# Substitutions in a minibinder against a putative nickel-responsive regulator

The surface this binder covers is one face of a helix, together with the neighboring strands and loops, on a putative nickel-responsive regulator from Pseudomonadota. It is rich in histidine and threonine, with a leucine midway along the helix and a few charged side chains nearby. The binder has 64 residues and meets this surface with two helices.

Target sequence: MQRLTFSLDDSLARQFDEFIAAKGYVNRSEAVRDLIRSRIGSVSLDAPQDGHHAEWCVANVSFVYDHREPTITTRVLDLQHDHHDLVVTSVHTYLDHDNCLETVVLRGPTDSVRAFADQLVALRGVRHGHAHFVPLNASGHAHRHSHGTPGAHVHLRPIN

Starting binder: NNESEKKIKMAYKAFKKELKAFKKAVEKMEKDGEKISEEELAAMRANAQAAFLDWIEEIQKSKQ

Predicted complex (target, then binder):
Amino acid sequence: MQRLTFSLDDSLARQFDEFIAAKGYVNRSEAVRDLIRSRIGSVSLDAPQDGHHAEWCVANVSFVYDHREPTITTRVLDLQHDHHDLVVTSVHTYLDHDNCLETVVLRGPTDSVRAFADQLVALRGVRHGHAHFVPLNASGHAHRHSHGTPGAHVHLRPIN
Amino acid sequence: NNESEKKIKMAYKAFKKELKAFKKAVEKMEKDGEKISEEELAAMRANAQAAFLDWIEEIQKSKQ
Repeated sequence: MQRLTFSLDDSLARQFDEFIAAKGYVNRSEAVRDLIRSRIGSVSLDAPQDGHHAEWCVANVSFVYDHREPTITTRVLDLQHDHHDLVVTSVHTYLDHDNCLETVVLRGPTDSVRAFADQLVALRGVRHGHAHFVPLNASGHAHRHSHGTPGAHVHLRPIN
Repeated sequence: NNESEKKIKMAYKAFKKELKAFKKAVEKMEKDGEKISEEELAAMRANAQAAFLDWIEEIQKSKQ
């Protein structure tokens, strides 16, 4: 374990402690580690550079739409069908008679996941669209799958 | 294996059936002005969404 030391002005330190309490972190160190992991993961996805690019990721894509509007509900489902290889699951939370919050969990190649997330949040009638990406590290062994297919079985783990 | 593939195919067929029914209802509302109750349309949407997730779940089970 490496030890890091840094200084914050008093105002920022108070805001950080309020943030820690509001989020339920045990201590400052836990909060700092989580922020660093989150930011490093975002840089890996957002700014591909000299070989520093997460090949795989998982994402939560959340958005709000009027679930009584047939056009938007059809498009949301069609997009998920068209990209079913990326969809792990989805959750619908009915906020009121008009509004549904939908969260879609995605997993796959980073460029594909990012492109699909962008399509979902850009749909007409979608509001409050947001995607949170977690980069994954591939580690694999060549071994047999349950389907009898020879080849590499890749285990996907969060980076950091 | 054969049982996993049969389950996946059956789940996909059920999903396509529900999606087709939902899309047909939407088309009738938009083109012909036919009245379909909000409750009936919501049920058709929910059925298609549930069938989609059942299909995805069968695929995920086959990867374990």

The binder's first helix follows the target helix from Pro70 past Leu77 to His81. Its second helix also touches that helix, and reaches target Arg68 in a loop and the strand residues from Val88 to Tyr94. In what follows, residues numbered up to 64 are the binder's, and higher numbers are the target's.

Every structure here, and every gain, loss or tie, is a computed estimate rather than a measurement. Each mutant is made from, and compared with, the best design so far, called the incumbent.

1. Met29→Tyr, in the first helix, yields a binder predicted to be about equivalent to the incumbent. Methionine only grazes target Pro70, whereas the tyrosine ring rests against it. Elsewhere, Tyr12 loses its hydrogen bond to target His81 and Gln49 leaves target Leu77, which may cancel the gain. Met29 stays.

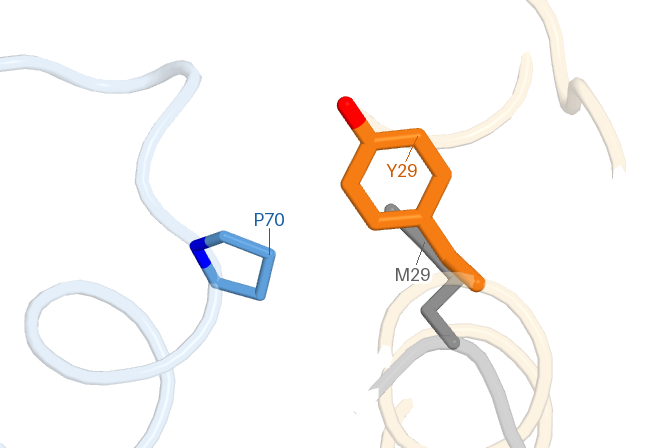
Met29→Tyr beside target Pro70, with the old side chain in gray, the new one in orange and the target in blue. In every panel, a dashed line is a polar contact in that particular model; a bond that most other predictions lack is treated as absent in the text.

2. For binding, Glu38→Asp with Gln49→Thr, both in the second helix, is predicted to be roughly neutral. The shorter aspartate preserves the salt bridge to target Arg68. Threonine still touches target His92, but gives up glutamine's hydrogen bond to it and the contact with Leu77. Neither substitution is carried forward.

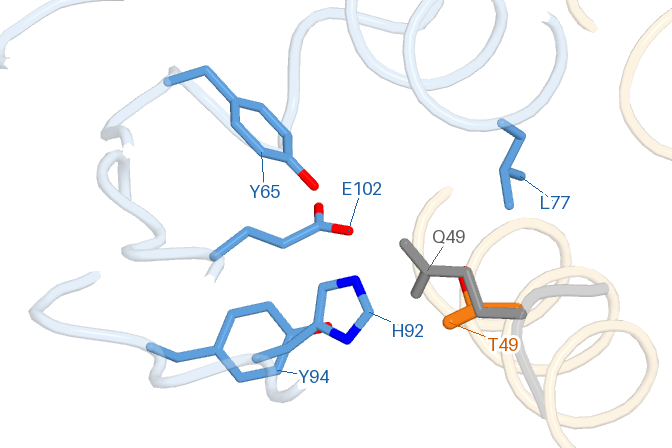
Gln49→Thr with target Tyr65, Leu77, His92, Tyr94 and Glu102.

3. After Phe52→Tyr, in the second helix, the binder is expected to bind more tightly. Phenylalanine lies among target Leu77, Gln80, His81, His84 and Val87. Tyrosine loses the two histidine contacts, keeps the others and adds a hydrogen bond to the backbone of Gln80. Anchoring the ring this way plausibly outweighs the lost packing, which includes that of Ile56 on target Val88. This mutant becomes the incumbent.

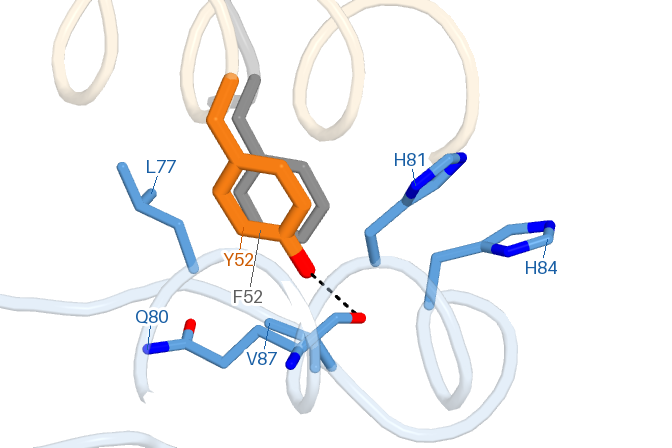
Phe52→Tyr among target Leu77, Gln80, His81, His84 and Val87.

4. For Gln49→His, the model expects binding to fall. In the incumbent, glutamine touches target Leu77 and His92 and hydrogen-bonds to both His92 and Tyr94. Histidine stays against His92 but bonds to Ser90 instead, suggesting that its rigid ring cannot reach the same partners as the flexible amide. Gln49 stays.

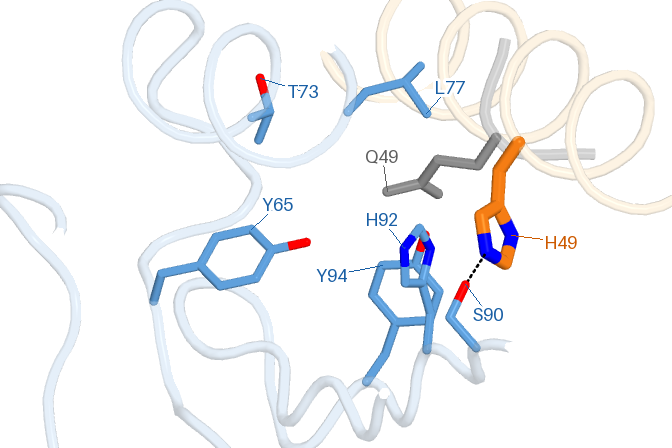
Gln49→His near target Leu77, Ser90, His92 and Tyr94.

5. The binder is changed by Phe22→His and Gln60→Ile, and what follows is a large predicted impairment. Phe22, in the first helix, covers target Pro70, Thr73 and Thr74, while Gln60, late in the second, hydrogen-bonds to target Arg107 and the Val87 backbone. The mutant cannot be placed reliably on the target, and the two effects cannot be separated. Both substitutions are dropped.

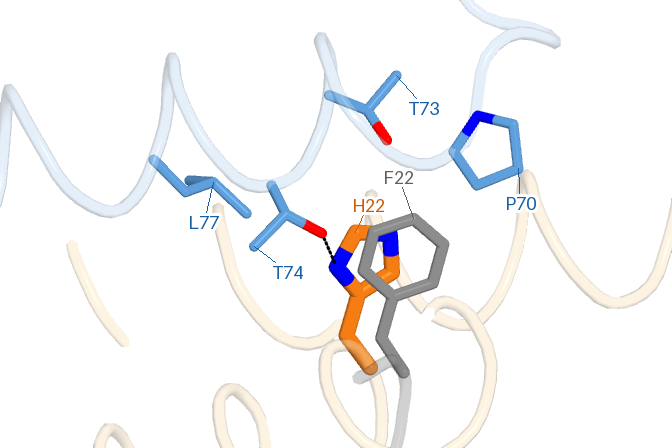
Phe22→His with target Pro70, Thr73, Thr74 and Leu77.

6. Gln60→Ala yields a far looser binder in the prediction. Alanine cannot make glutamine's hydrogen bonds to target Val87 and Arg107, and finds no lasting contact. The bond from Gln49 to target Tyr94 and the packing of Leu53 on target Ser90 also disappear, so Gln60 may steady much of the second helix. It is retained.

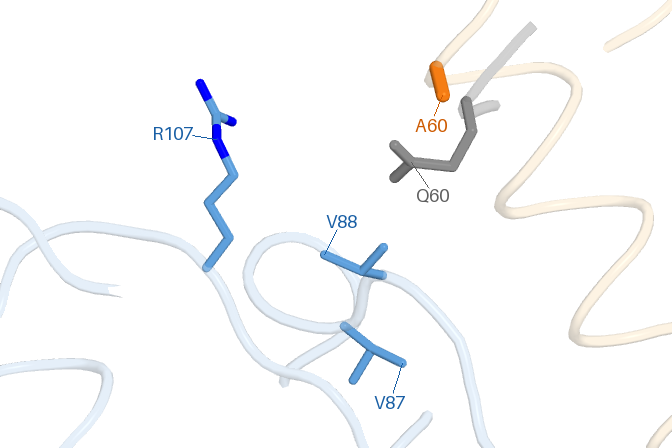
Gln60→Ala with target Val87, Val88 and Arg107.

7. For modelled binding, Phe22→Lys with Ile56→Phe is strongly detrimental, and neither is kept. The first puts a charge where a ring covers target Pro70, Thr73 and Thr74. The second enlarges a second-helix side chain lying against target His84 and Val87. Either could be disruptive, but no dependable bound structure emerges to show how.

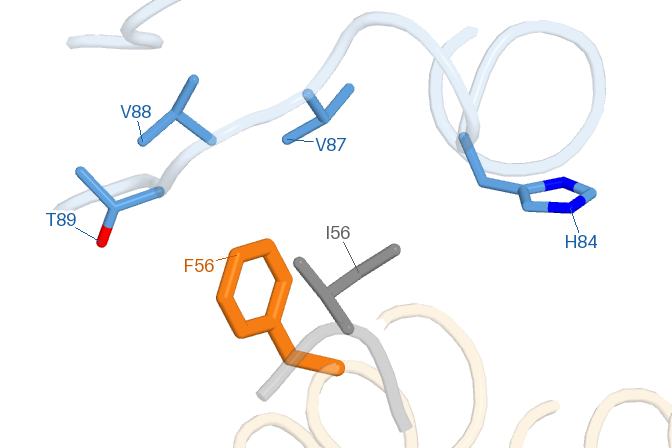
Ile56→Phe with target His84, Val87, Val88 and Thr89.

8. After Ala48→Phe, in the second helix, the binder is predicted to bind much more loosely. Alanine just brushes target Leu77, and with phenylalanine the binder's placement becomes uncertain. A light contact need not mean spare room, and the ring may simply not fit. Ala48 stays.

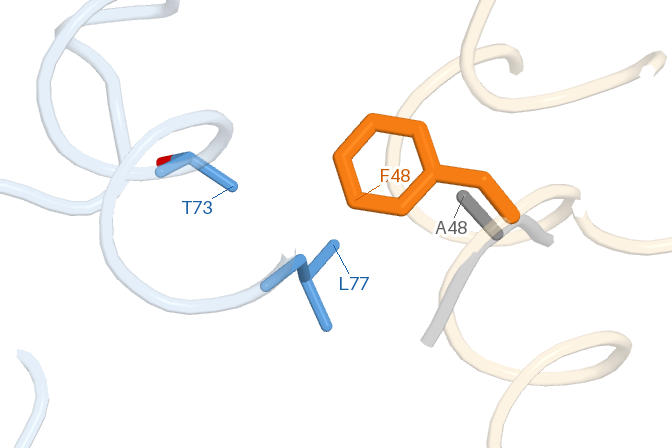
Ala48→Phe beside target Thr73 and Leu77.

9. For Phe15→Gln, in the first helix, the model expects binding to fall. The phenyl ring lies against target His81. Glutamine hydrogen-bonds to that histidine instead, while Tyr12 loses its own bond to it. The binder thus appears to swap one hydrogen bond for another at the cost of aromatic packing. Phe15 stays.

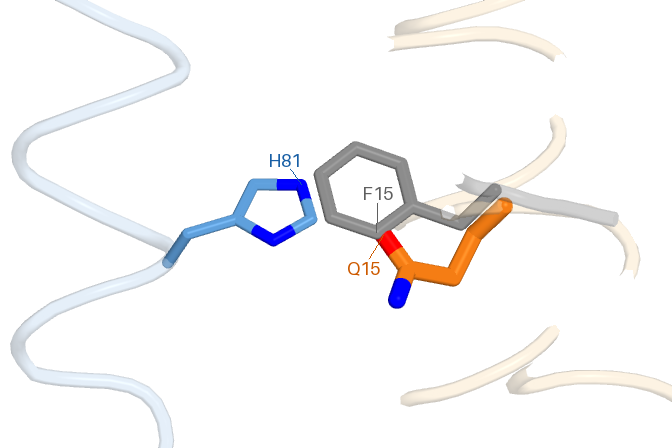
Phe15→Gln beside target His81.

10. The binder is changed by Leu53→Glu, in the second helix, and predicted binding is impaired. Leucine rests on target strand residues Thr89 and Ser90, whereas glutamate hydrogen-bonds to His92. One bond probably does not repay the lost packing and the cost of drawing a charge partly out of water. Leu53 stays.

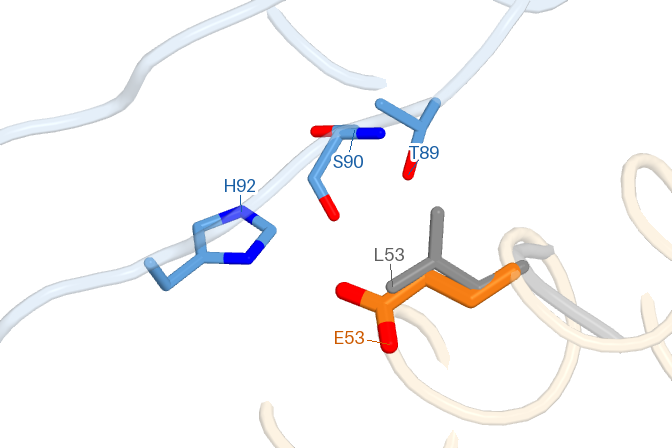
Leu53→Glu with target Thr89, Ser90 and His92.

11. Glu38→Leu with Tyr52→Lys yields a binder predicted to be looser. Leucine forfeits the salt bridge to target Arg68. Lysine trades the ring's packing for hydrogen bonds to target Gln80 and Ser90 and a salt bridge to Glu102. Tyr12 and Phe15 gain contacts while Arg45 and Gln49 lose some. The loss cannot be assigned to either substitution alone, and both are dropped.

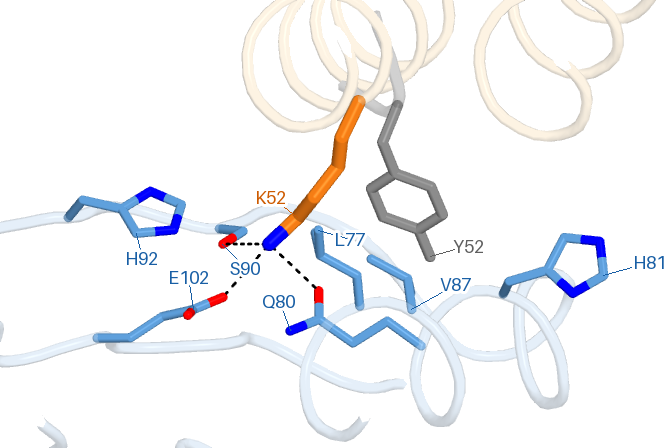
Tyr52→Lys with target Leu77, Gln80, Val87, Ser90 and Glu102.

12. For binding, Leu19→Ala, in the first helix, is computed to be severely detrimental. Leucine meets target Leu77, and the alanine mutant has no trustworthy docked arrangement. A methyl group is presumably too small to cover this hydrophobic spot. The incumbent stands.

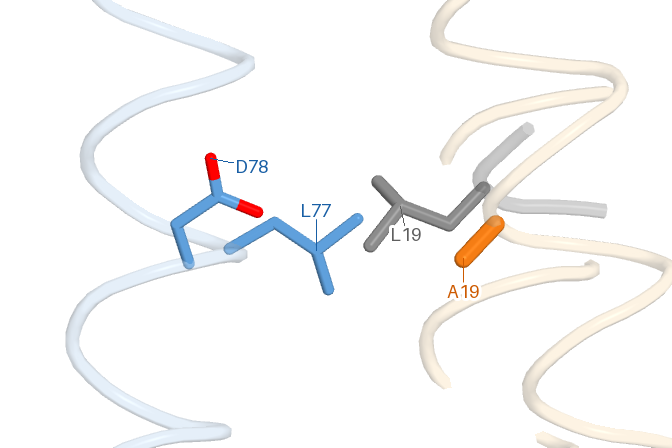
Leu19→Ala beside target Leu77 and Asp78.

13. After Phe15→Met, the binder is expected to bind far more loosely, and Phe15 stays. With no reliable placement, methionine's contacts are unknown. Taken with the glutamine mutant, this suggests that target His81 favors a flat ring over a flexible chain, though the contacts do not explain why methionine fares worse.

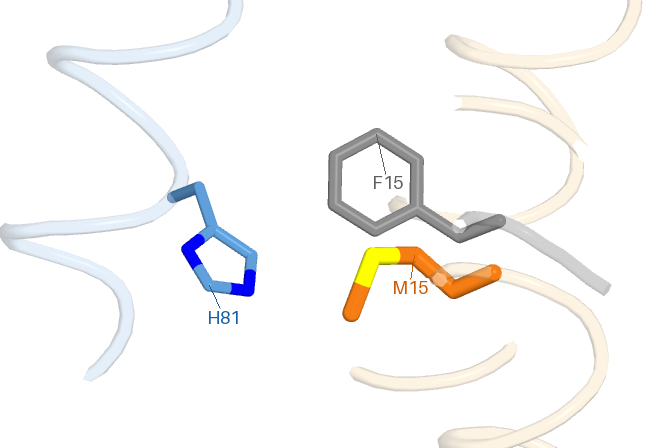
Phe15→Met beside target His81.

14. For Gln60→Leu, the model expects binding to fall sharply. Leucine finds packing on target Val88, but the hydrogen bonds to Val87 and Arg107 vanish, and Gln49 again loses its bond to target Tyr94. Since both alanine and leucine do badly, the polar amide seems to matter more than bulk. Gln60 stays.

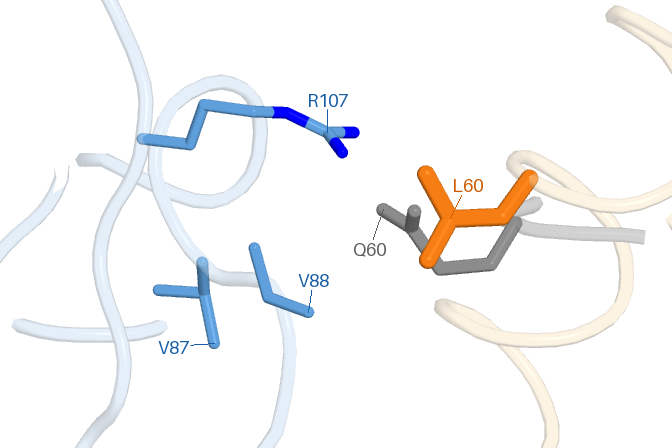
Gln60→Leu with target Val87, Val88 and Arg107.

15. The binder is changed by Leu19→Phe, and what follows is a predicted enhancement. Leucine reaches only target Leu77, whereas phenylalanine spans Thr74, Leu77 and Asp78. Phe15 also gains contact with Leu77 as Gln49 loses it. The order of alanine, leucine and phenylalanine suggests that this position rewards broader coverage of the target helix. This mutant becomes the incumbent.

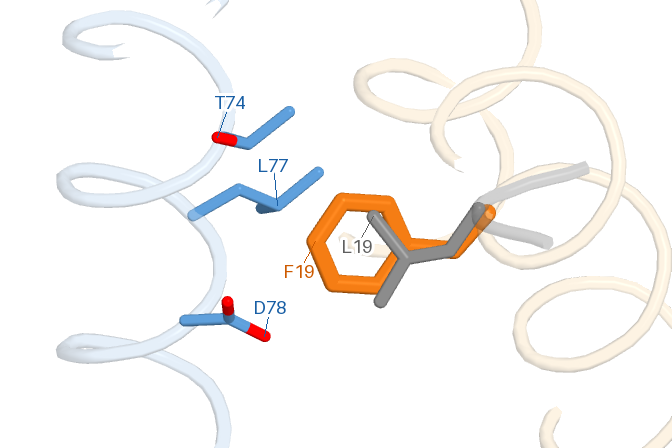
Leu19→Phe with target Thr74, Leu77 and Asp78.

16. Phe22→Tyr with Arg45→Val yields a binder predicted to be tighter. The ring at 22 shifts from target Thr73 and Thr74 to Pro70. In the second helix, valine keeps arginine's contact with target Thr73 but sheds its hydrogen bonds and packing with His67, and Lys23 no longer rests on target Thr74. These mostly lost contacts do not explain the gain, and neither substitution can take the credit alone. Both are carried forward.

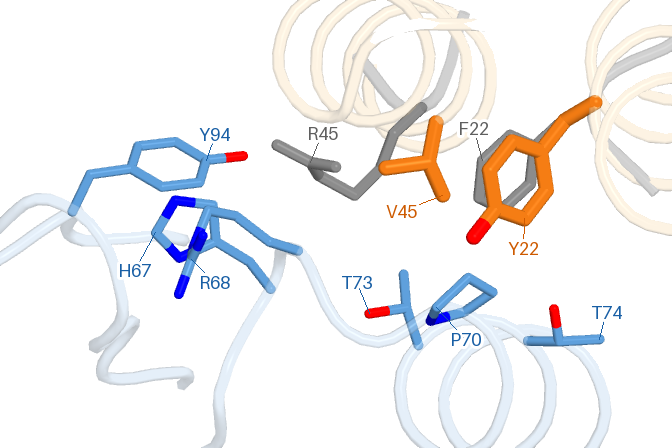
Arg45→Val and Phe22→Tyr with target His67, Pro70, Thr73 and Thr74.

17. For binding, Gln49→Leu is predicted to be highly detrimental. Glutamine here touches target His92 and hydrogen-bonds to Tyr94, while the mutant finds no convincing position on the target. Leucine has no polar group, which may leave it poorly matched to these neighbors. Gln49 stays.

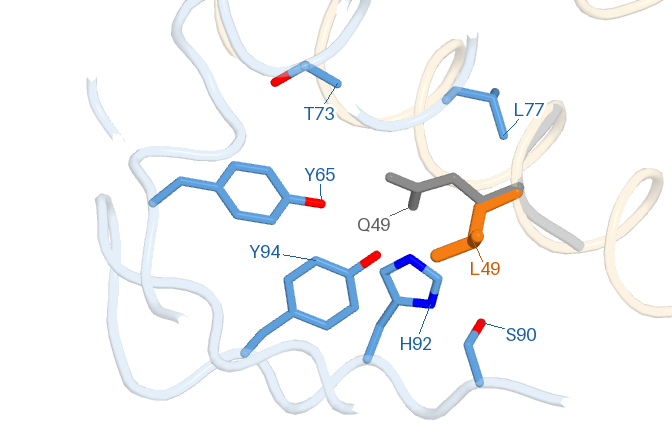
Gln49→Leu, overlaid on the incumbent's pose, near target Leu77, Ser90, His92 and Tyr94.

18. After Leu53→Pro, the binder is expected to bind much more loosely. Leucine's packing on target Thr89 and Ser90 dwindles to a glancing touch on Ser90. Phe15 and Tyr52 both leave target Leu77, although Tyr22 gains Thr73. Proline lacks the backbone hydrogen that a helix uses for bonding, so distortion could account for these distant changes. Leu53 stays.

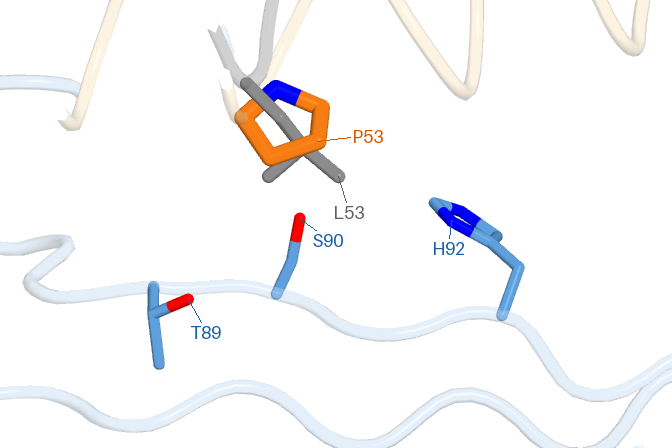
Leu53→Pro with target Thr89, Ser90 and His92.

19. For Ala48→Asp, the model expects binding to fall steeply, and it cannot settle on a bound arrangement. Alanine sits at the edge of target Leu77, where a carboxylate would probably be partly buried beside a nonpolar group. Ala48 stays.

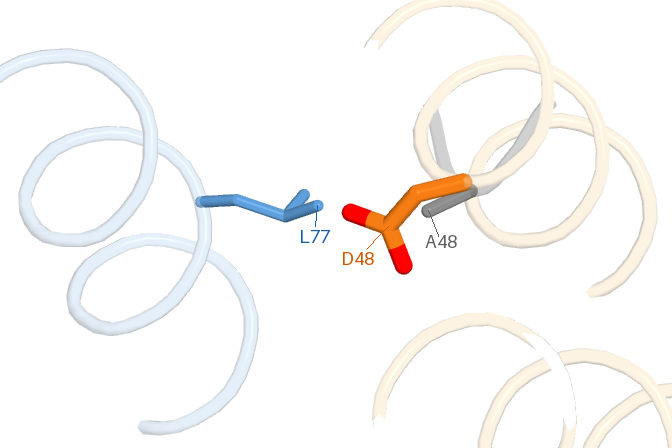
Ala48→Asp, overlaid on the incumbent's pose, beside target Leu77.

The best design overall is mutant 16, which carries Leu19→Phe, Phe22→Tyr, Arg45→Val and Phe52→Tyr. It is predicted to bind far better than the starting binder, and its interface is modelled with confidence.

Final binder: NNESEKKIKMAYKAFKKEFKAYKKAVEKMEKDGEKISEEELAAMVANAQAAYLDWIEEIQKSKQ

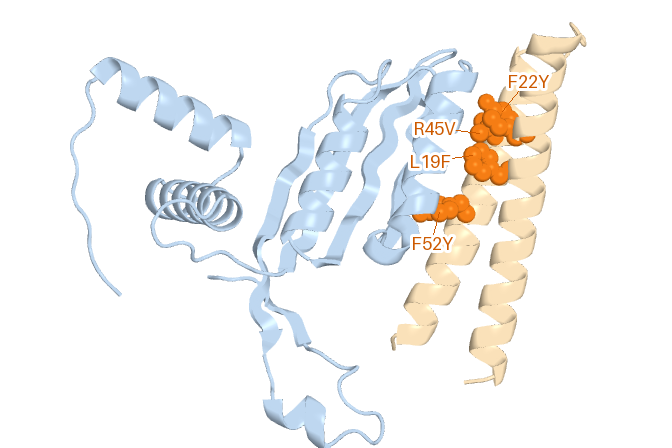
The final complex, with the target in pale blue, the binder in pale orange and the side chains that differ from the start as orange spheres.

The predictions favor a binder that covers the target helix around Leu77 and His81 with aromatic rings. Phe15 touches both residues, Phe19 extends to Thr74 and Asp78, and Tyr52 combines packing with a hydrogen bond to the Gln80 backbone. Toward the strands, they favor nonpolar Leu53 over target Thr89 and Ser90, flanked by two amides: Gln49 bonding to target Tyr94, and Gln60 to the Val87 backbone.

Near target Pro70 and Thr73, Tyr22 and Val45 are favored as a pair, and an acid at 38 maintains the salt bridge to target Arg68. Tyr12, Lys23, Val26, Trp55 and Ile56 complete the modelled interface, though none is tested alone.

The predictions argue against bulk or negative charge at 48, a small side chain at 19, a flexible chain in place of the ring at 15, histidine at 49, nonpolar residues at 49 or 60, and glutamate or proline at 53. On this surface, they favor a new hydrogen bond when the side chain also keeps much of its packing, and disfavor one that replaces that packing.